The target is a DUF2325 domain-containing protein from Eubacteriales.

Target sequence: MKKAIAAKRITIVGGNENWVKKLRQEFPNWKFVSASVSSTVDNMSILKAERVILFTDTLGHSNYYKFMQTIQSHHIPFSFLHGVNIERNIIQIYDDIFEKR

Starting nanobody binder, numbered sequentially along its chain: QVQLQESGGGLVQAGGSLRLSCAASGSISSFLFVGWYRQAPGKQRELVAVISSGGTDYADSVKGRFTISRDNAKNTVYLQMDSLRPEDTAVYYCNAVSPTGRGSNYWGQGTQVTVSS

All structures and binding effects here are computed estimates that only experiments could confirm.

Let's talk about the first candidate, which gave the binder aspartate in place of Ser52 and threonine in place of Ala59 in CDR2, and leucine in place of Arg102 in CDR3. It was predicted to hurt binding. Neither it nor the starting design settled into a reliable pose, so there were no contacts to explain why. The starting design remained the incumbent, the best design so far.

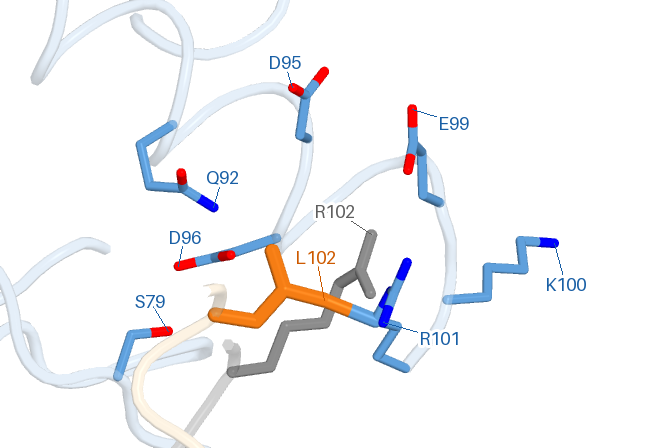
Leucine in place of binder Arg102 near target Asp95, Glu99, Lys100 and Arg101, with the old side chain gray, the new one orange and the target's residues blue. Only one of the repeated predictions is pictured each time, with dashes for its possible hydrogen bonds; the discussion ignores those that don't recur across predictions.

Lysine in place of Pro99, in CDR3: a better binder, by prediction. The complex now had a credible pose, although the lysine made no consistent contact with the target. Proline restricts the backbone, so removing it may have let the loop take a more suitable shape. This candidate became the incumbent.

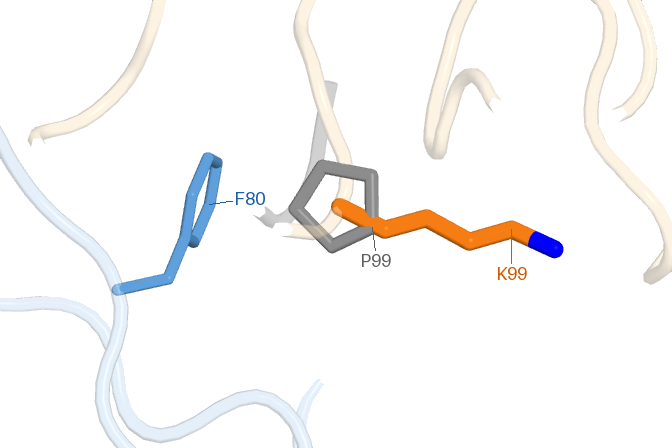
Lysine in place of binder Pro99, with target Phe80.

The variant with tyrosine in place of Gly101, in CDR3, was expected to lose affinity. The glycine had no lasting contact, whereas the tyrosine lay against target Gln92. Glycine can adopt backbone angles that other residues find costly, and that freedom may have been worth more than the added contact. The incumbent kept its glycine.

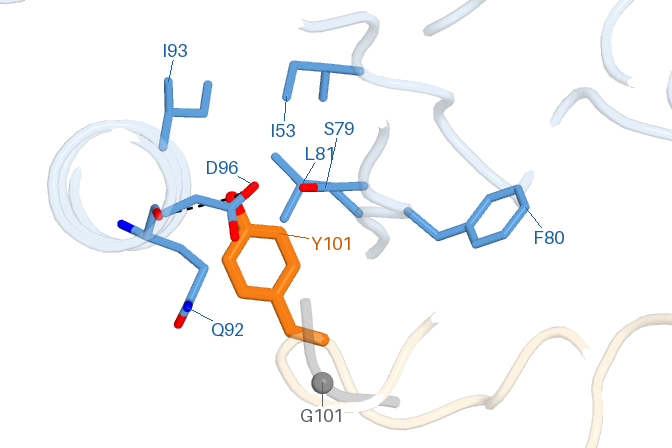
Tyrosine in place of binder Gly101, with target residues including Phe80, Gln92 and Asp96.

With threonine in place of Leu32 and valine in place of Phe33 in CDR1, plus aspartate in place of Gly101, predicted binding was far worse than the incumbent's. Binder Leu32 had rested on target Thr56 and Phe80, and binder Phe33 on target Tyr64, but the candidate had no dependable pose. Shrinking two hydrophobic side chains could have stripped the cover from those rings, though the aspartate may also have contributed. All three changes were dropped.

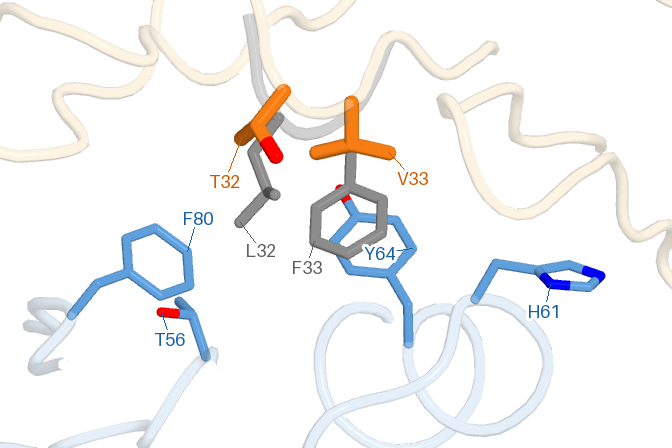
Threonine and valine in place of binder Leu32 and Phe33, laid onto the earlier design's pose, with target Thr56, His61, Tyr64 and Phe80.

Next came tyrosine in place of Phe33, glycine in place of Val50 in CDR2, and leucine in place of Gly103 in CDR3. Together they hurt predicted binding badly. Binder Phe33 and Val50 had both leaned on target Tyr64, while Gly103 had no regular partner. The candidate could not be placed with confidence and was set aside. Adding a hydroxyl on one side of Tyr64 and removing a side chain on another may have spoiled the packing, but no single change could be blamed.

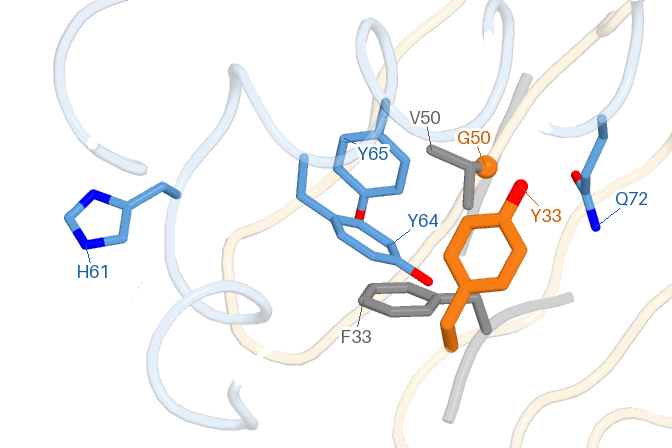
Tyrosine and glycine in place of binder Phe33 and Val50, with target His61, Tyr64, Tyr65 and Gln72.

Tyrosine in place of Asp57, in CDR2: essentially no change in predicted binding. Both side chains sat against target Tyr65, and binder Val50 traded its contact with target Tyr64 for one with Tyr65. Since a small acid and a large ring served about equally, the position appeared tolerant. The incumbent stayed as it was.

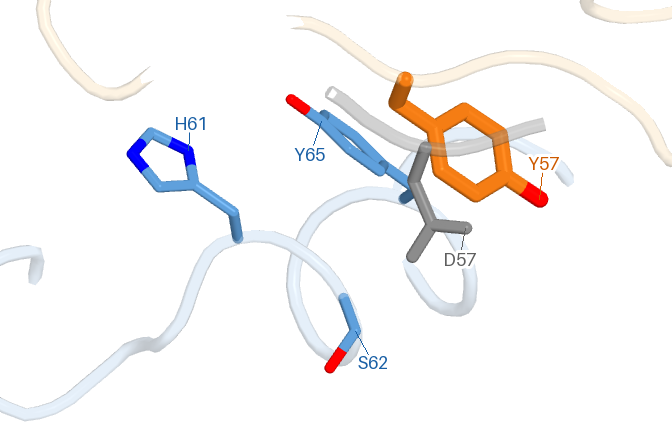
Tyrosine in place of binder Asp57, with target His61, Ser62 and Tyr65.

The candidate with tryptophan in place of Val97, in CDR3, was predicted to lose much of its affinity. The valine had nestled against target Phe78 and Phe80, and with tryptophan no convincing pose emerged. Aromatic neighbors generally welcome a hydrophobic partner, but the double ring was probably too large for this space. Valine was retained.

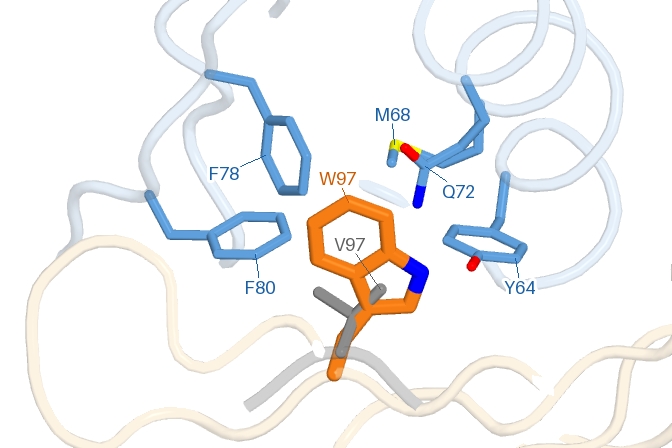
Tryptophan in place of binder Val97, laid onto the earlier design's pose, with target Tyr64, Met68, Gln72, Phe78 and Phe80.

Modelled binding with serine in place of Gly55 and asparagine in place of Asp57 in CDR2, and alanine in place of Val97, fell far below the incumbent's. Binder Gly55 had only grazed target His61, Asp57 had met target Tyr65, and Val97 had lain against the two phenylalanines. The pose became uncertain, and the changes were discarded. Alanine may have left a gap where tryptophan had been too bulky, although the two CDR2 changes kept that reading tentative.

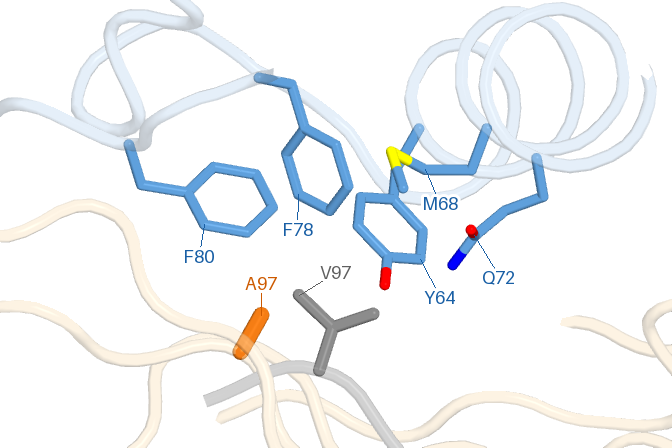
Alanine in place of binder Val97, with target Tyr64, Met68, Gln72, Phe78 and Phe80.

Now take aspartate in place of Arg102. It was predicted to harm binding severely. The arginine had hydrogen-bonded to the backbone of target Asp95 and Lys100 and lain along target Glu99, despite the like charge of target Arg101 nearby. Reversing the charge might have seemed a way to relieve that repulsion, yet it left no reliable pose. Aspartate is short, cannot donate hydrogen bonds as arginine does, and may have been repelled by the target's acidic residues. Arginine stayed.

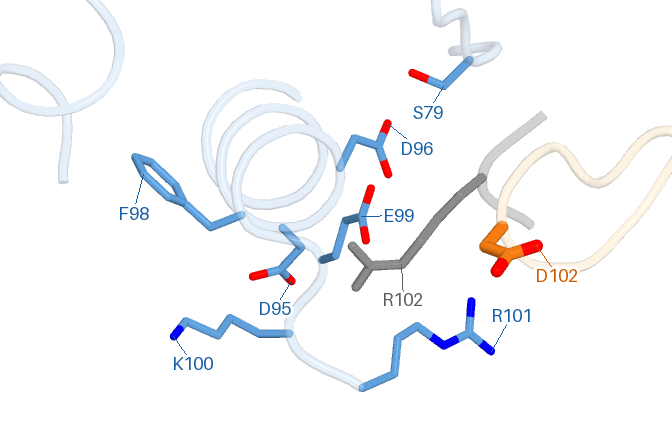
Aspartate in place of binder Arg102, laid onto the earlier design's pose, with target residues including Asp95, Glu99, Lys100 and Arg101.

Aspartate in place of Phe33: a far worse binder in the predictions. The phenylalanine's contact with target Tyr64 gave way to a complex with no trustworthy pose. Made alone, this change pointed directly to the importance of binder position 33. A charged group pays heavily for shedding its water, and an aromatic surface probably offered little in return. The incumbent was unchanged.

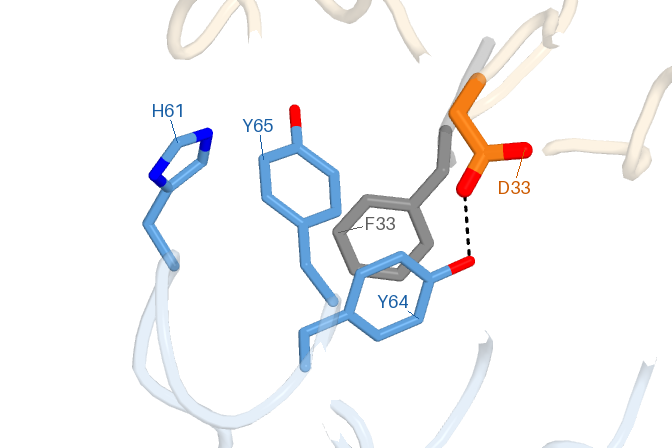
Aspartate in place of binder Phe33, with target His61, Tyr64 and Tyr65.

The variant with serine in place of Gly54 in CDR2, and histidine in place of Asn95 and glutamine in place of Asn105 in CDR3, was expected to roughly keep the incumbent's affinity. The backbone of Gly54 had hydrogen-bonded to target His61, both asparagines had bonded to target Gln72, and Asn105 had also rested on target Phe78. In a shifted pose, the serine merely brushed His61, the histidine target Tyr64 and Phe80, and the glutamine Phe78 and Phe80. The contacts did not explain why losing those bonds cost so little. None of the changes was kept.

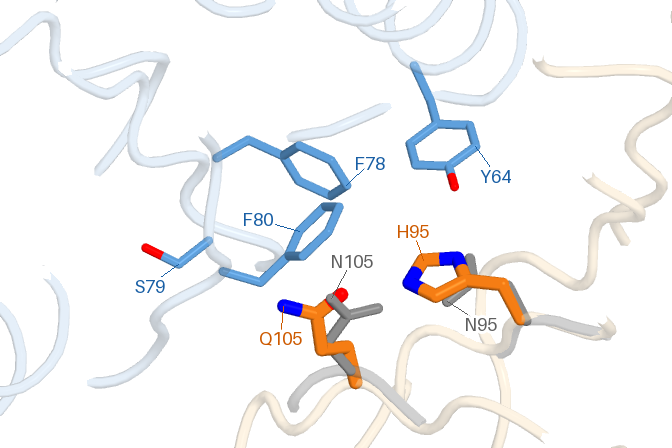
Histidine and glutamine in place of binder Asn95 and Asn105, the old binder laid onto the new pose, with target Tyr64, Phe78, Ser79 and Phe80.

Computed binding with valine in place of Thr56, in the binder's CDR2, was on par with the incumbent's. Both residues hydrogen-bonded to target His61 through their backbone, which likely explained why exchanging a side-chain hydroxyl for a methyl mattered so little. Threonine remained.

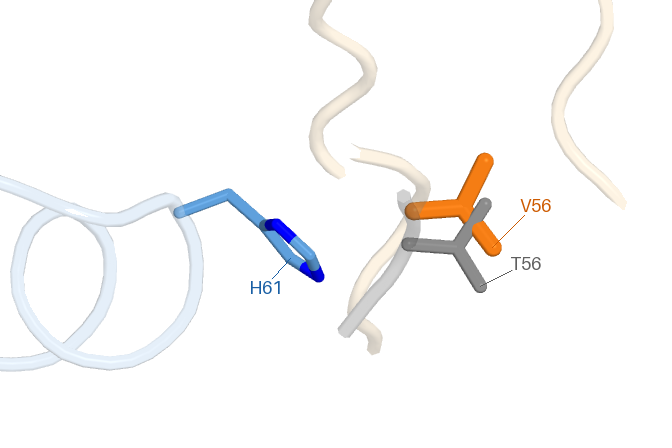
Valine in place of binder Thr56, with target His61.

Let's turn to leucine in place of Phe33, valine in place of Ser52 and threonine in place of Gly103. The combination helped predicted binding greatly. Leucine kept the contact with target Tyr64 and also reached target Phe80. Valine pressed against Tyr64, where serine had only skimmed target His61. Threonine, replacing a glycine with no stable contact, lay on target Phe78 and Ser79 and hydrogen-bonded to the backbone of Phe80. Elsewhere, binder Tyr37 gained a hydrogen bond to the backbone of target Met68, and binder Lys99 came to rest on Phe80.

Modest side chains seemed to fit around the target's rings more completely, while the threonine secured the edge of a target strand. The credit could not be divided among the three changes, and all were carried into the new incumbent.

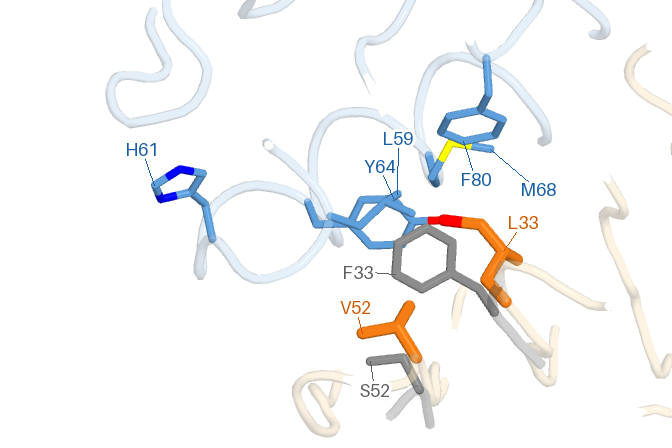
Leucine and valine in place of binder Phe33 and Ser52, with target Leu59, His61, Tyr64, Met68 and Phe80.

Aspartate in place of Ser104, in CDR3: a better binder, as modelled. The serine had made only glancing contact with target Arg101, while the aspartate formed a salt bridge with it. The backbone of binder Leu47 also gained a hydrogen bond to target Gln69. Unlike the aspartate tried at binder position 102, this one found a positive partner and displaced no bonding side chain, which plausibly explained the gain. The candidate became the incumbent.

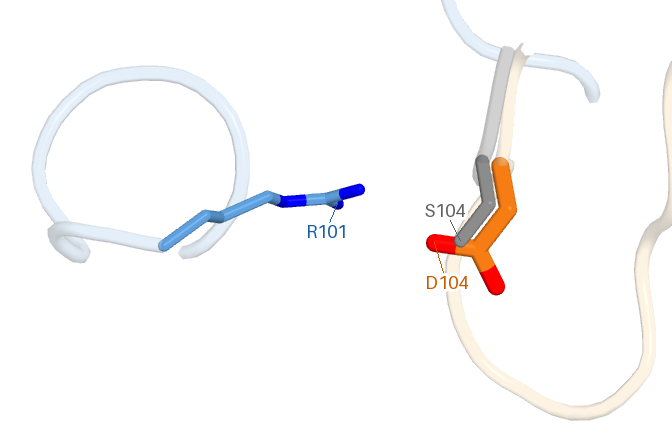
Aspartate in place of binder Ser104, with target Arg101.

The variant with tyrosine in place of Gly101, now built on this incumbent, was predicted to suffer a large loss of affinity. The glycine had lightly touched target Gln92, whereas the tyrosine lay against target Arg101. Binder Leu32 gained a contact with target Leu59, binder Ala59 one with target Tyr65, and binder Arg102 a hydrogen bond to the backbone of target Phe80. However, binder Val50, Val52 and Lys99 lost their packing against target Tyr65, Tyr64 and Phe80, respectively. The bulky residue may again have strained the loop, this time disturbing contacts well beyond it. Glycine was kept.

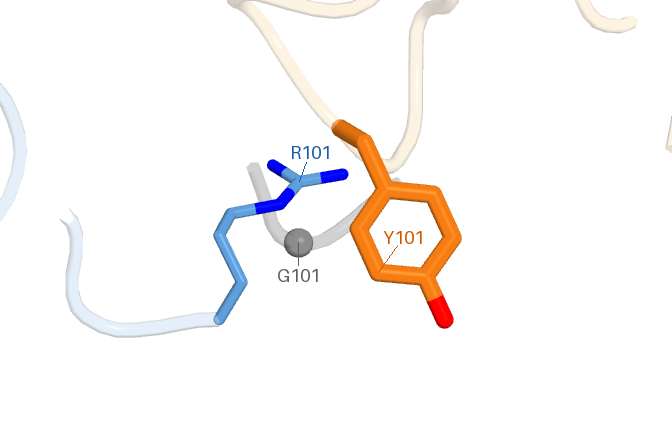
Tyrosine in place of binder Gly101, the old binder laid onto the new pose, with target Arg101.

Predicted binding with aspartate in place of Leu33 was far worse than the incumbent's. The leucine had sat among target Tyr64, Met68 and Phe80, and the aspartate left no credible pose. As when it replaced phenylalanine, a charge appeared ill suited to this hydrophobic cluster, and the change was rejected.

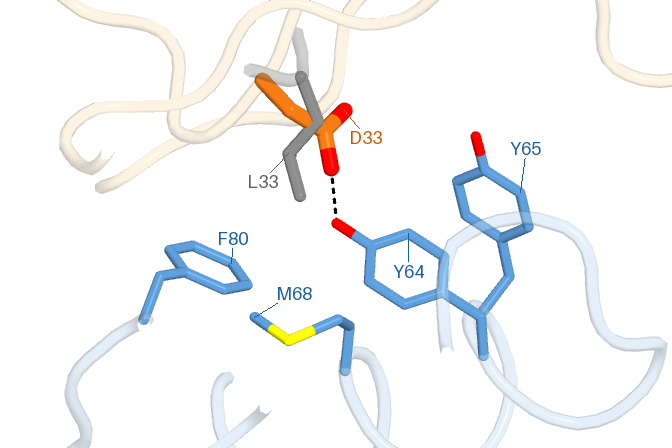
Aspartate in place of binder Leu33, with target Tyr64, Tyr65, Met68 and Phe80.

The best design overall therefore carried five changes: Leu33, Val52, Lys99, Thr103 and Asp104. It was predicted to bind far better than the starting design, with moderate confidence in its interface.

Its sequence: QVQLQESGGGLVQAGGSLRLSCAASGSISSFLLVGWYRQAPGKQRELVAVIVSGGTDYADSVKGRFTISRDNAKNTVYLQMDSLRPEDTAVYYCNAVSKTGRTDNYWGQGTQVTVSS

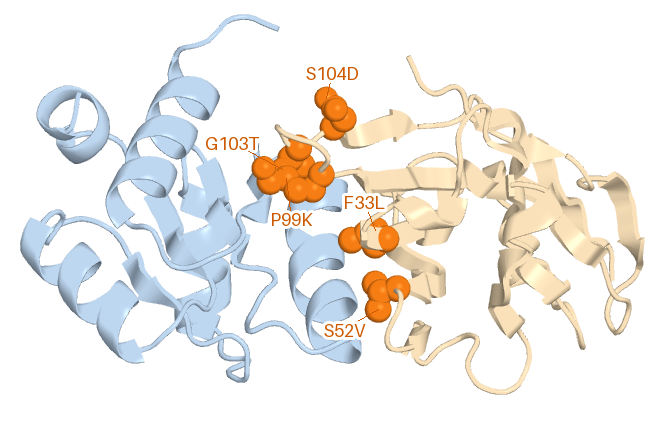
The whole final complex, with the target pale blue, the binder pale orange and the side chains that differ from the start shown as orange spheres.

Taken together, the predictions favored a binder that covered the target's Tyr64, Tyr65, Met68, Phe78 and Phe80 with medium-sized hydrophobic side chains: leucine at binder positions 32 and 33, and valine at 50, 52 and 97. Several of these were never tested alone. In CDR3 they favored lysine over proline at 99, glycine at 101, arginine at 102, a threonine at 103 able to bond to the target's backbone, and an aspartate at 104 to pair with target Arg101. Binder framework residues Tyr37, Gln44, Arg45, Leu47 and Trp107 supplied further contacts along target Tyr65 to Ser73 but were never varied. Binder Asn95 and Asn105 bonded to target Gln72, though neither proved essential, and binder positions 56 and 57 tolerated valine and tyrosine, respectively.

The predictions argued against aspartate at binder positions 33 and 102, tryptophan at 97 and tyrosine at 101, and less certainly against shrinking Leu32, Val50 or Val97. They favored a close fit around the target's aromatic rings over sheer bulk, and an added negative charge where it had a positive partner within reach.